User: What are the starting sequences, and how does the binder sit?

Reply: The target is a DUF1949 domain-containing protein from Acetobacteraceae, possibly a single domain of it: GGLVRAYGGTAAECLRTAPSRPLVPMCGLTFHCGFSEHALMRARLLAMDATIEAETFGADGVDLRITLPQAREEEARARITDITRGQAVIRVVEDPDPETH

The starting binder is a nanobody, numbered sequentially rather than by an antibody scheme: QVQLQESGGGTVQPGGSLKLSCSAAPELTLSRLNVGWFRQAPGQEREFVAGISNILDRTYYADSVKGRFTISRDNAMNAVYLQMNSVKAEDTAVYYCAAYKDGGSIDLAEDYSYWGQGTQVTVSS

Co-folded model of the target and the binder:
């Protein structure tokens, strides 16, 4: 079995070398959260297999960019909204590399 | 090696305006970097002025410049600007553009990886 959440492949594990990139469609999200929300935010997003691609710390909190399977986008939005009590404005990352769909 | 270049410095009267530009060598894509402006007056430590995040284009300002300075990004020109309005004598300094990729604090100079050579701004009557 695969240990990677976005893995491809069969139980035969198989007869193919794993591709260098996941075949699962991905999406990227950006948002801001306060310092008091940050630890919980990381924990909840990592638990749903989101990757935290970047963080920028500022005077009032943290800017985050994450990636995750497209199929889980609405779940991630709900968690971000819940943690920030509706204050986060969530934006979809414009993908400069079209292969990351 | 010089990978960022500031321009637009000069002499300006108190209350006046000046626009600084930061451009990057082709191998640096500023839209993928956090970019900050820092300044240093003679005998002083370098201090944070303004920053723009690579994640949300969220802007950050030192208290001393809030409401007077605006940082902005032009991705087509691979450039970042600092619009300085209502300038004061205490704004006289060498202004540096700087950038870093990830994980640091926008207002801490030690977290920045790339630095320009600086451009002089002088506010005088």

All structures and effects on binding here are computational predictions, not measurements. The binder's CDR2 lies across target strands carrying Thr30 to His32 and Asp63 to Arg65. Its CDR3 forms backbone hydrogen bonds with target Glu55 and Phe57, while Asn34 in CDR1 bonds to target Thr56.

User: Binder Asn54, in CDR2, only grazes target Thr56 and Arg65. Is p.Asn54Ala predicted to make a better binder?

Reply: Yes, predicted better, so it becomes the working design. Ala54 makes no lasting contact with the target. Removing a polar group with no good partner may help, but the contacts do not explain the gain.

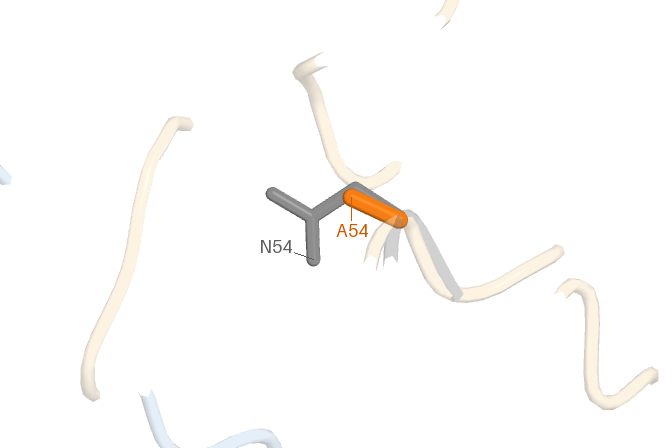
The p.Asn54Ala site, with the old binder overlaid on the new pose, old side chain gray and new orange; target residues, blue in close-ups, are too distant to appear. Here and below, any dashes link polar atoms that lie close in one sampled model; only those that persist from model to model count as bonds in the text.

User: Gly103, in CDR3, pairs backbone to backbone with target Glu55. Does p.Gly103Ser compromise recognition?

Reply: No, predicted recognition is essentially unaffected, and Gly103 stays. Serine bonds to and rests against Glu55, and binder Gly104 picks up a backbone bond there. Binder Asp102 loses its contacts and Asn34 its packing, so gains and losses probably cancel.

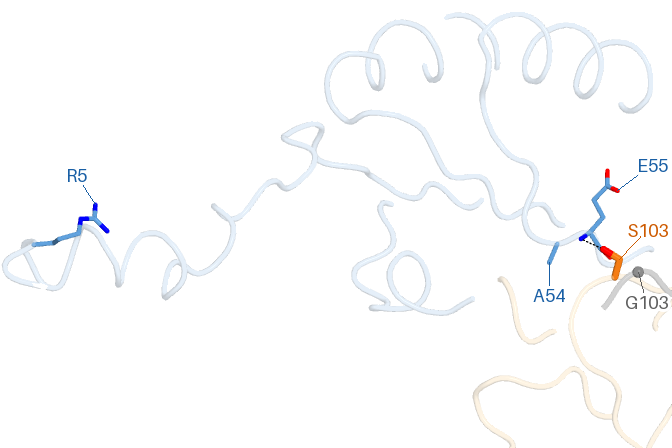
Close-up of p.Gly103Ser with target Arg5, Ala54 and Glu55.

User: Its neighbour Gly104 bonds to the backbone of target Phe57. Is p.Gly104Val expected to enhance or reduce affinity?

Reply: It is expected to reduce it, so Gly104 stays. Valine keeps the bond and packs against Phe57, but binder Asp102 loses its hold on target Ala54 and Glu55, and Asn34 its packing on Thr56. A branched side chain may distort a loop that relies on glycine's flexibility.

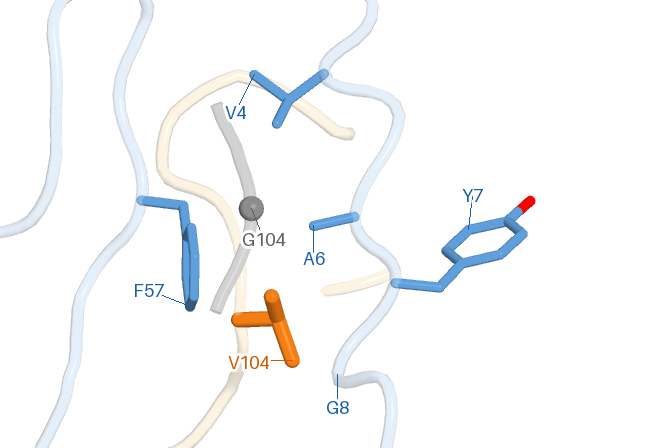
Close-up of p.Gly104Val with target Val4, Ala6, Tyr7, Gly8 and Phe57.

User: In CDR2, Ser53 touches target Thr56 and hydrogen-bonds to Asp63. Is the p.Ser53Asn variant predicted to bind more strongly?

Reply: No, it is predicted to bind far more weakly, and Ser53 stays. Asparagine keeps both contacts and also presses on Asp63, while binder Arg58 stops packing on Asp63 and Ile106 on Thr56. The larger side chain probably crowds its neighbours.

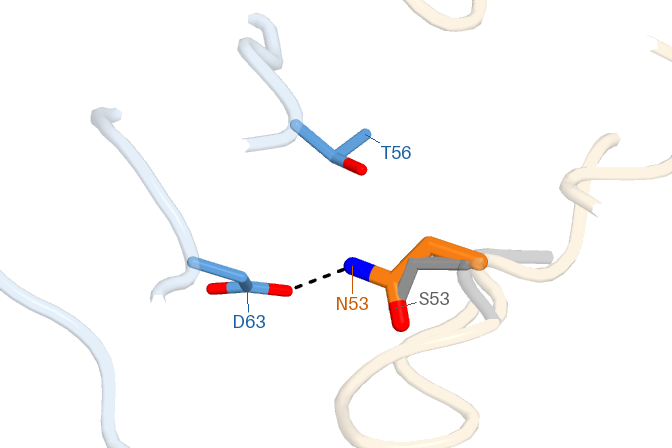
Close-up of p.Ser53Asn with target Thr56 and Asp63.

User: Binder Tyr60, also in CDR2, lies against target Gly58 and hydrogen-bonds to Asp63. Is p.Tyr60Asp predicted to be the better binder?

Reply: Yes, predicted better, and it joins p.Asn54Ala in the working design. Aspartate sits against the target's Gly58 and Ala59 and bonds to the Ala59 backbone. Binder Arg58 gains a salt bridge to target Asp63, although Ile106 loses its packing on Thr56. A short hydrogen-bond acceptor seems to suit this target loop.

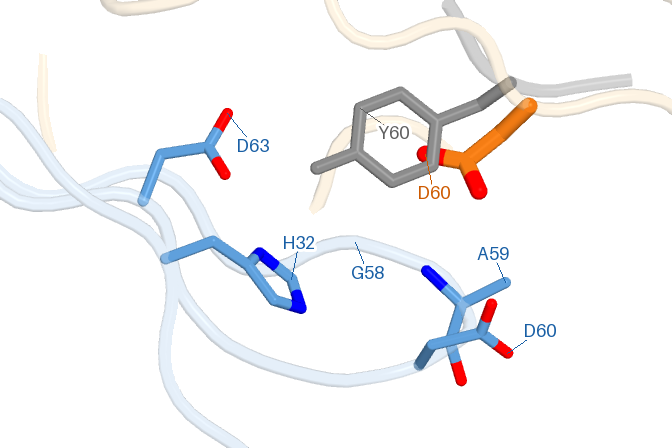
Close-up of p.Tyr60Asp with target His32, Gly58, Ala59, Asp60 and Asp63.

User: Asp102, in CDR3, touches target Ala54 and bonds to the Glu55 backbone. Does p.Asp102Pro compromise recognition?

Reply: No, recognition is predicted to be about the same, and Asp102 is retained. Proline only brushes the target, and binder Asn34 and Ile55 lose some packing. However, binder Gly103 trades its bond with Glu55 for one with Thr56, and Gly104 bonds to Glu55. This rearrangement may compensate.

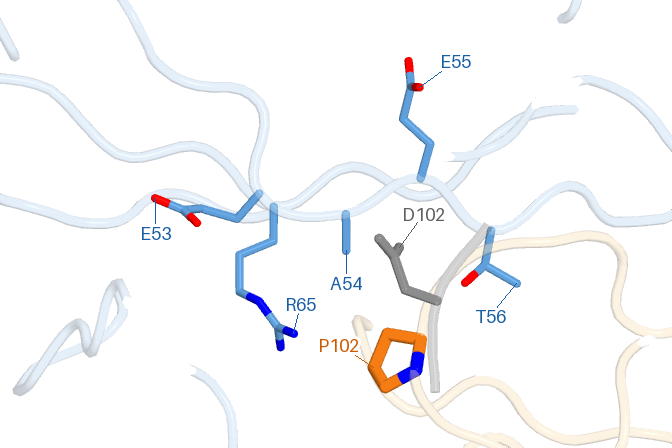
Close-up of p.Asp102Pro with target Glu53 to Thr56 and Arg65.

User: Is p.Asp102Ala, replacing that same aspartate, expected to enhance or reduce affinity?

Reply: It is expected to reduce it, so Asp102 stays. Alanine makes only glancing contact with target Ala54 and Glu55. Like proline, it gives up the hydrogen bond, but no new backbone bonds appear, which may explain the difference.

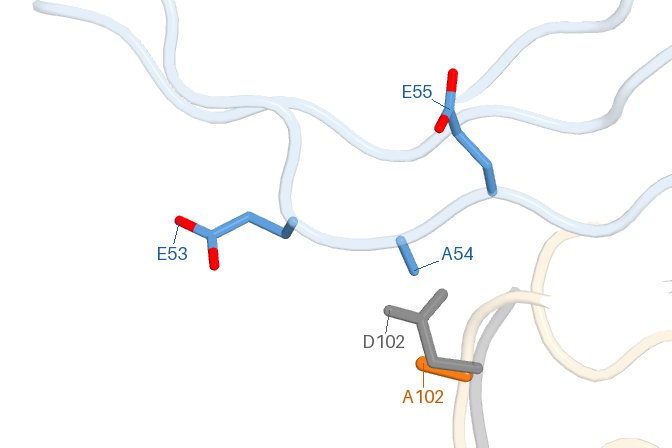
Close-up of p.Asp102Ala with target Glu53, Ala54 and Glu55.

User: Leu56, in CDR2, nestles against target Thr30, Phe31, His32 and Asp63. Is p.Leu56Arg predicted to bind more strongly?

Reply: No, the prediction is much weaker binding, and Leu56 stays. Arginine forms hydrogen bonds with target Thr30, Val89 and Arg91, but leaves His32, and binder Arg58 loses its salt bridge to Asp63. Poorer fit and a positive charge beside target Arg91 probably outweigh the new bonds.

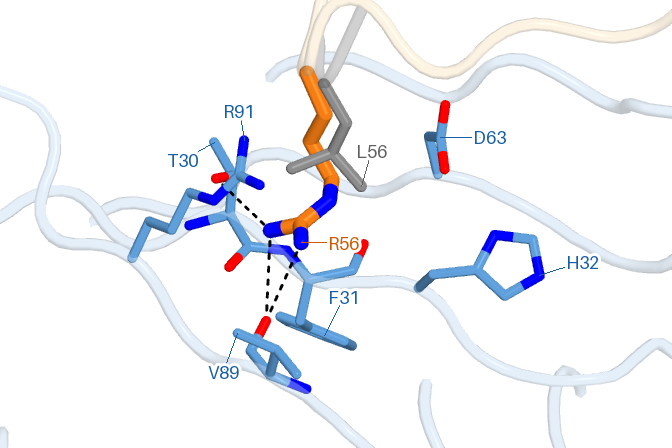
Close-up of p.Leu56Arg with target Thr30 to His32, Asp63, Val89 and Arg91.

User: Binder Asp60 now touches target Gly58 and bonds to the Ala59 backbone. Is p.Asp60Pro predicted to make a better binder?

Reply: No, predicted far worse, so the aspartate remains. Proline keeps no stable contact with the target. Its side chain cannot form the hydrogen bond, and its ring may also strain the binder's backbone.

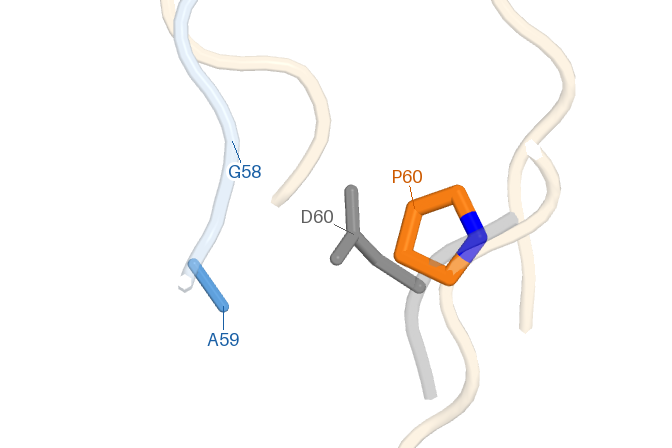
Close-up of p.Asp60Pro with target Gly58 and Ala59.

User: Ile55, in CDR2, spans target Thr30, Ala54, Glu55 and Asp63 to Arg65. Does p.Ile55Val compromise recognition?

Reply: Yes, severely in the prediction, and Ile55 stays. Valine keeps the other contacts but no longer reaches target Ala54 and Glu55. Isoleucine's extra methyl group appears necessary to bridge these strands.

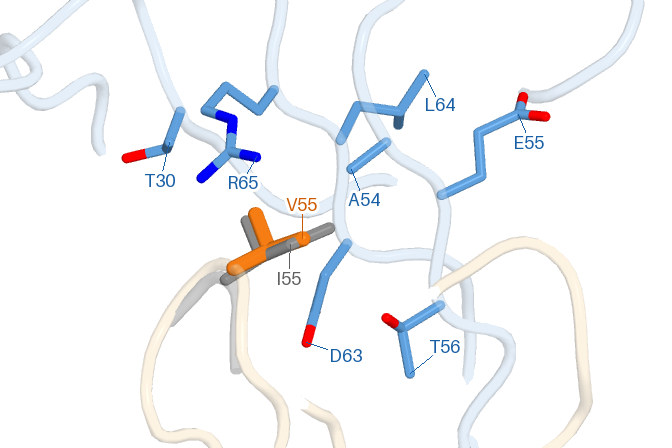
Close-up of p.Ile55Val with target Thr30, Ala54 to Thr56 and Asp63 to Arg65.

User: Arg58, in CDR2, packs against target His32 and Asp63, with a hydrogen bond to the former and a salt bridge to the latter. Is p.Arg58Tyr expected to enhance or reduce affinity?

Reply: A large reduction is expected, so Arg58 stays. Tyrosine keeps the packing and hydrogen-bonds to target Asp60, but cannot form a salt bridge. Binder Asp102 also loses its bond to target Glu55. This acidic patch probably needs a positive partner.

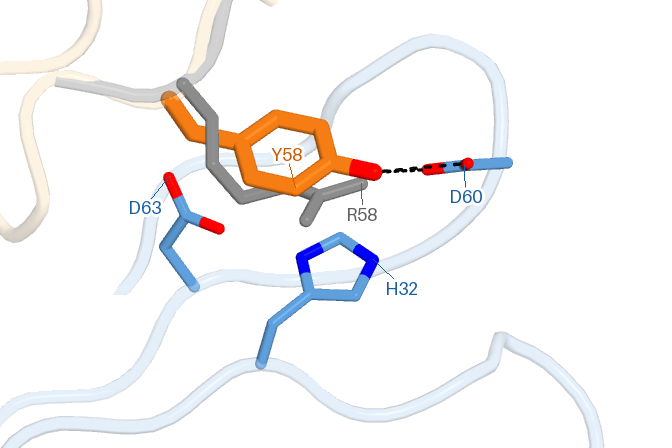
Close-up of p.Arg58Tyr with target His32, Asp60 and Asp63.

User: Back at Leu56, against target Thr30 to His32 and Asp63, is p.Leu56Phe predicted to bind more strongly?

Reply: No, it is predicted to bind far more weakly, and leucine is kept. Like arginine, phenylalanine leaves target His32 and extends toward Val89 and Arg91. Since it is uncharged, size and shape seem to matter here, beyond any repulsion.

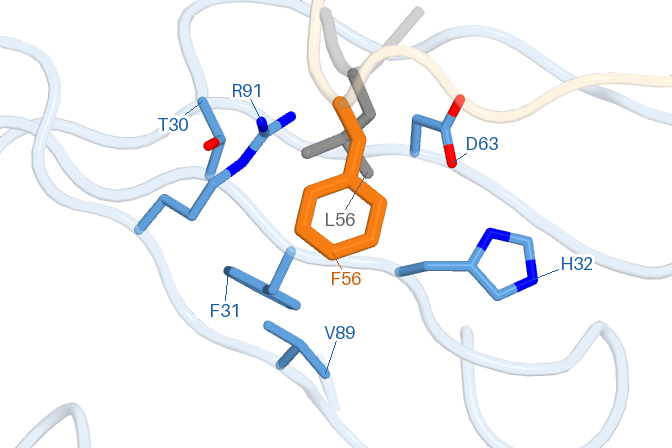
Close-up of p.Leu56Phe with target Thr30 to His32, Asp63, Val89 and Arg91.

User: Asp107, in CDR3, has no persistent contact with the target. Is p.Asp107Leu predicted to be the better binder?

Reply: Yes, predicted better, and it enters the working design alongside p.Asn54Ala + p.Tyr60Asp. Leucine packs against target Gly58 and Ala59. These small residues leave room for a nonpolar side chain, which probably extends the interface without disturbing it.

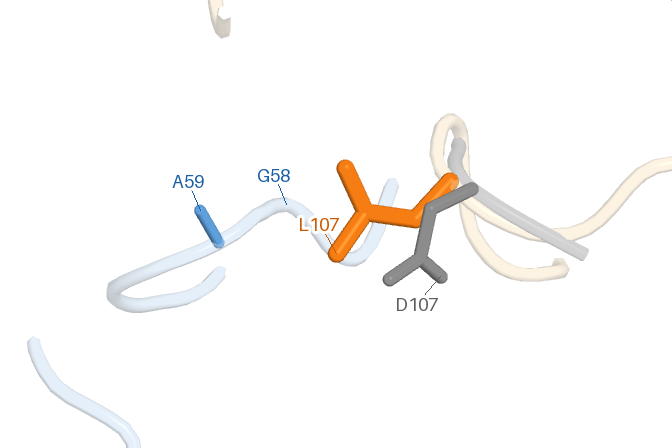
Close-up of p.Asp107Leu with target Gly58 and Ala59.

User: Binder Arg58 still touches target His32 and Asp63, but its salt bridge now goes to target Asp60. Does p.Arg58Lys compromise recognition?

Reply: No, predicted recognition is about the same, and Arg58 is retained. Lysine loses the hydrogen bond to His32 but preserves the packing and salt bridge. Together with the tyrosine result, this suggests that positive charge is what matters most.

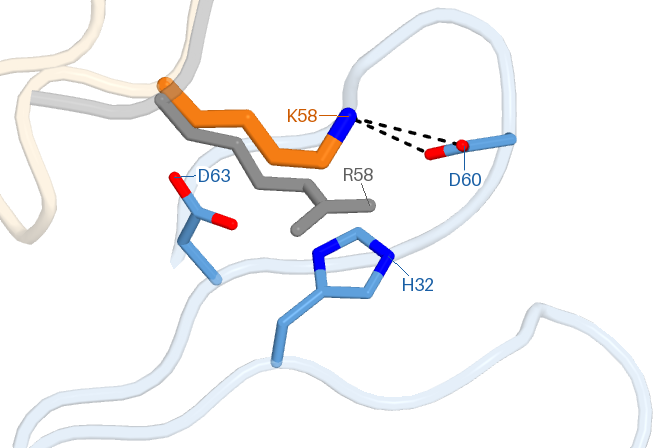
Close-up of p.Arg58Lys with target His32, Asp60 and Asp63.

User: Binder Ile55 currently rests on target Thr30, Ala54, Glu55, Asp63 and Leu64. Is p.Ile55Phe expected to enhance or reduce affinity?

Reply: It is expected to reduce it, so Ile55 stays. Phenylalanine abandons that surface for target Val93. Binder Asn34 loses Thr56 and Arg58 stops packing on Asp63, although Asp102 gains a salt bridge to Arg65 and Gly103 a bond to Thr56. The ring seems too bulky where valine seemed too short.

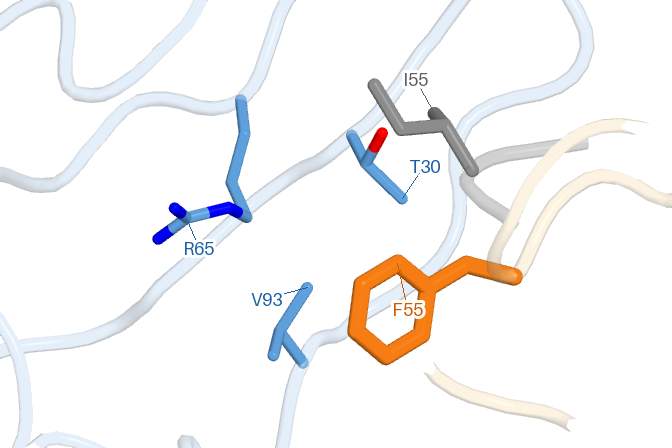
Close-up of p.Ile55Phe with target Thr30, Arg65 and Val93, the old binder overlaid on the new pose.

User: Binder Asp60 touches target Gly58 and bonds to Ala59, while lying near the like-charged target Asp60. Is p.Asp60Tyr predicted to bind more strongly?

Reply: No, it is predicted to bind more weakly, and aspartate is kept. The restored tyrosine packs on Gly58 and Ala59 but lacks the bond to the Ala59 backbone, as proline did. That bond appears to be worth the nearby repulsion.

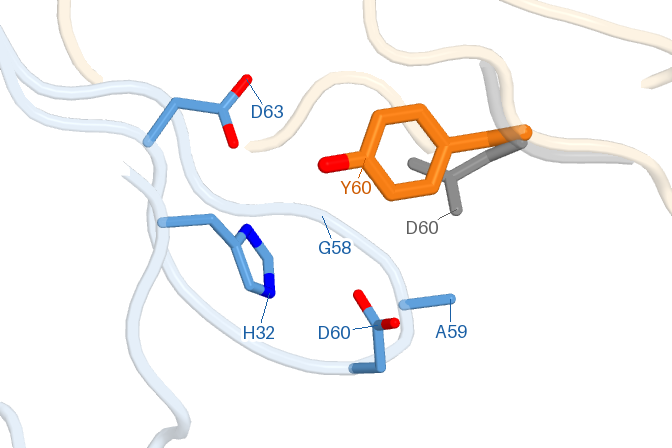
Close-up of p.Asp60Tyr with target His32, Gly58 to Asp60 and Asp63, the old binder overlaid on the new pose.

User: Binder Leu56 still covers target Thr30 to His32 and Asp63. With Leu107 present, is p.Leu56Arg predicted to make a better binder?

Reply: No, predicted worse, though less sharply than before, and Leu56 stays. Arginine again bonds to target Thr30, Val89 and Arg91, and now loses both His32 and Asp63. Poor fit and repulsion from Arg91 remain the likely reasons.

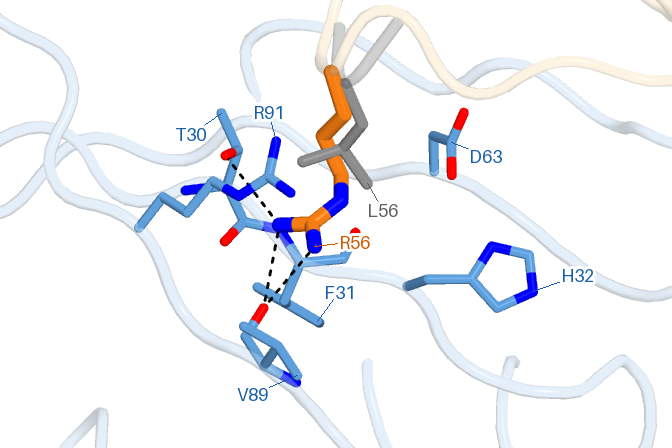
Close-up of p.Leu56Arg in the Leu107 design, with target Thr30 to His32, Asp63, Val89 and Arg91.

User: Which design is best overall?

Reply: The one carrying p.Asn54Ala + p.Tyr60Asp + p.Asp107Leu, which is predicted to bind far better than the start and has a confidently modelled interface: QVQLQESGGGTVQPGGSLKLSCSAAPELTLSRLNVGWFRQAPGQEREFVAGISAILDRTDYADSVKGRFTISRDNAMNAVYLQMNSVKAEDTAVYYCAAYKDGGSILLAEDYSYWGQGTQVTVSS

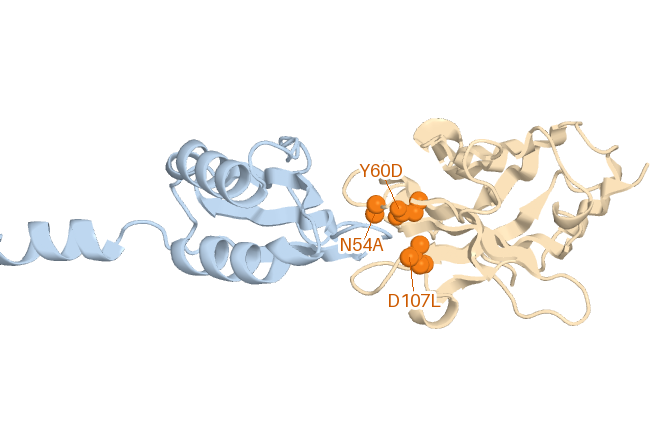
The final complex, target pale blue and binder pale orange, with side chains that differ from the start as orange spheres.

User: What does this target want from a binder?

Reply: The predictions favor a closely fitted CDR2. Binder Ile55 and Leu56 supply medium-sized aliphatic side chains for the strands around target Thr30 and Asp63. Small Ser53 bonds to Asp63, alanine is preferred to asparagine at 54, and position 58 needs arginine or lysine for the target's acidic patch. At the target's Gly58 and Ala59, the predictions favor binder Asp60 for its hydrogen bond and Leu107 for packing. In CDR3, Gly103 and Gly104 pair with the target backbone and Asp102 supports them, with serine tolerated at 103 and proline at 102.

The predictions argue against extra bulk at binder positions 53, 55, 56 and 104, shortening Ile55, neutralizing position 58, alanine at 102, and proline or tyrosine at 60. New contacts seem to help little when they displace ones that already fit.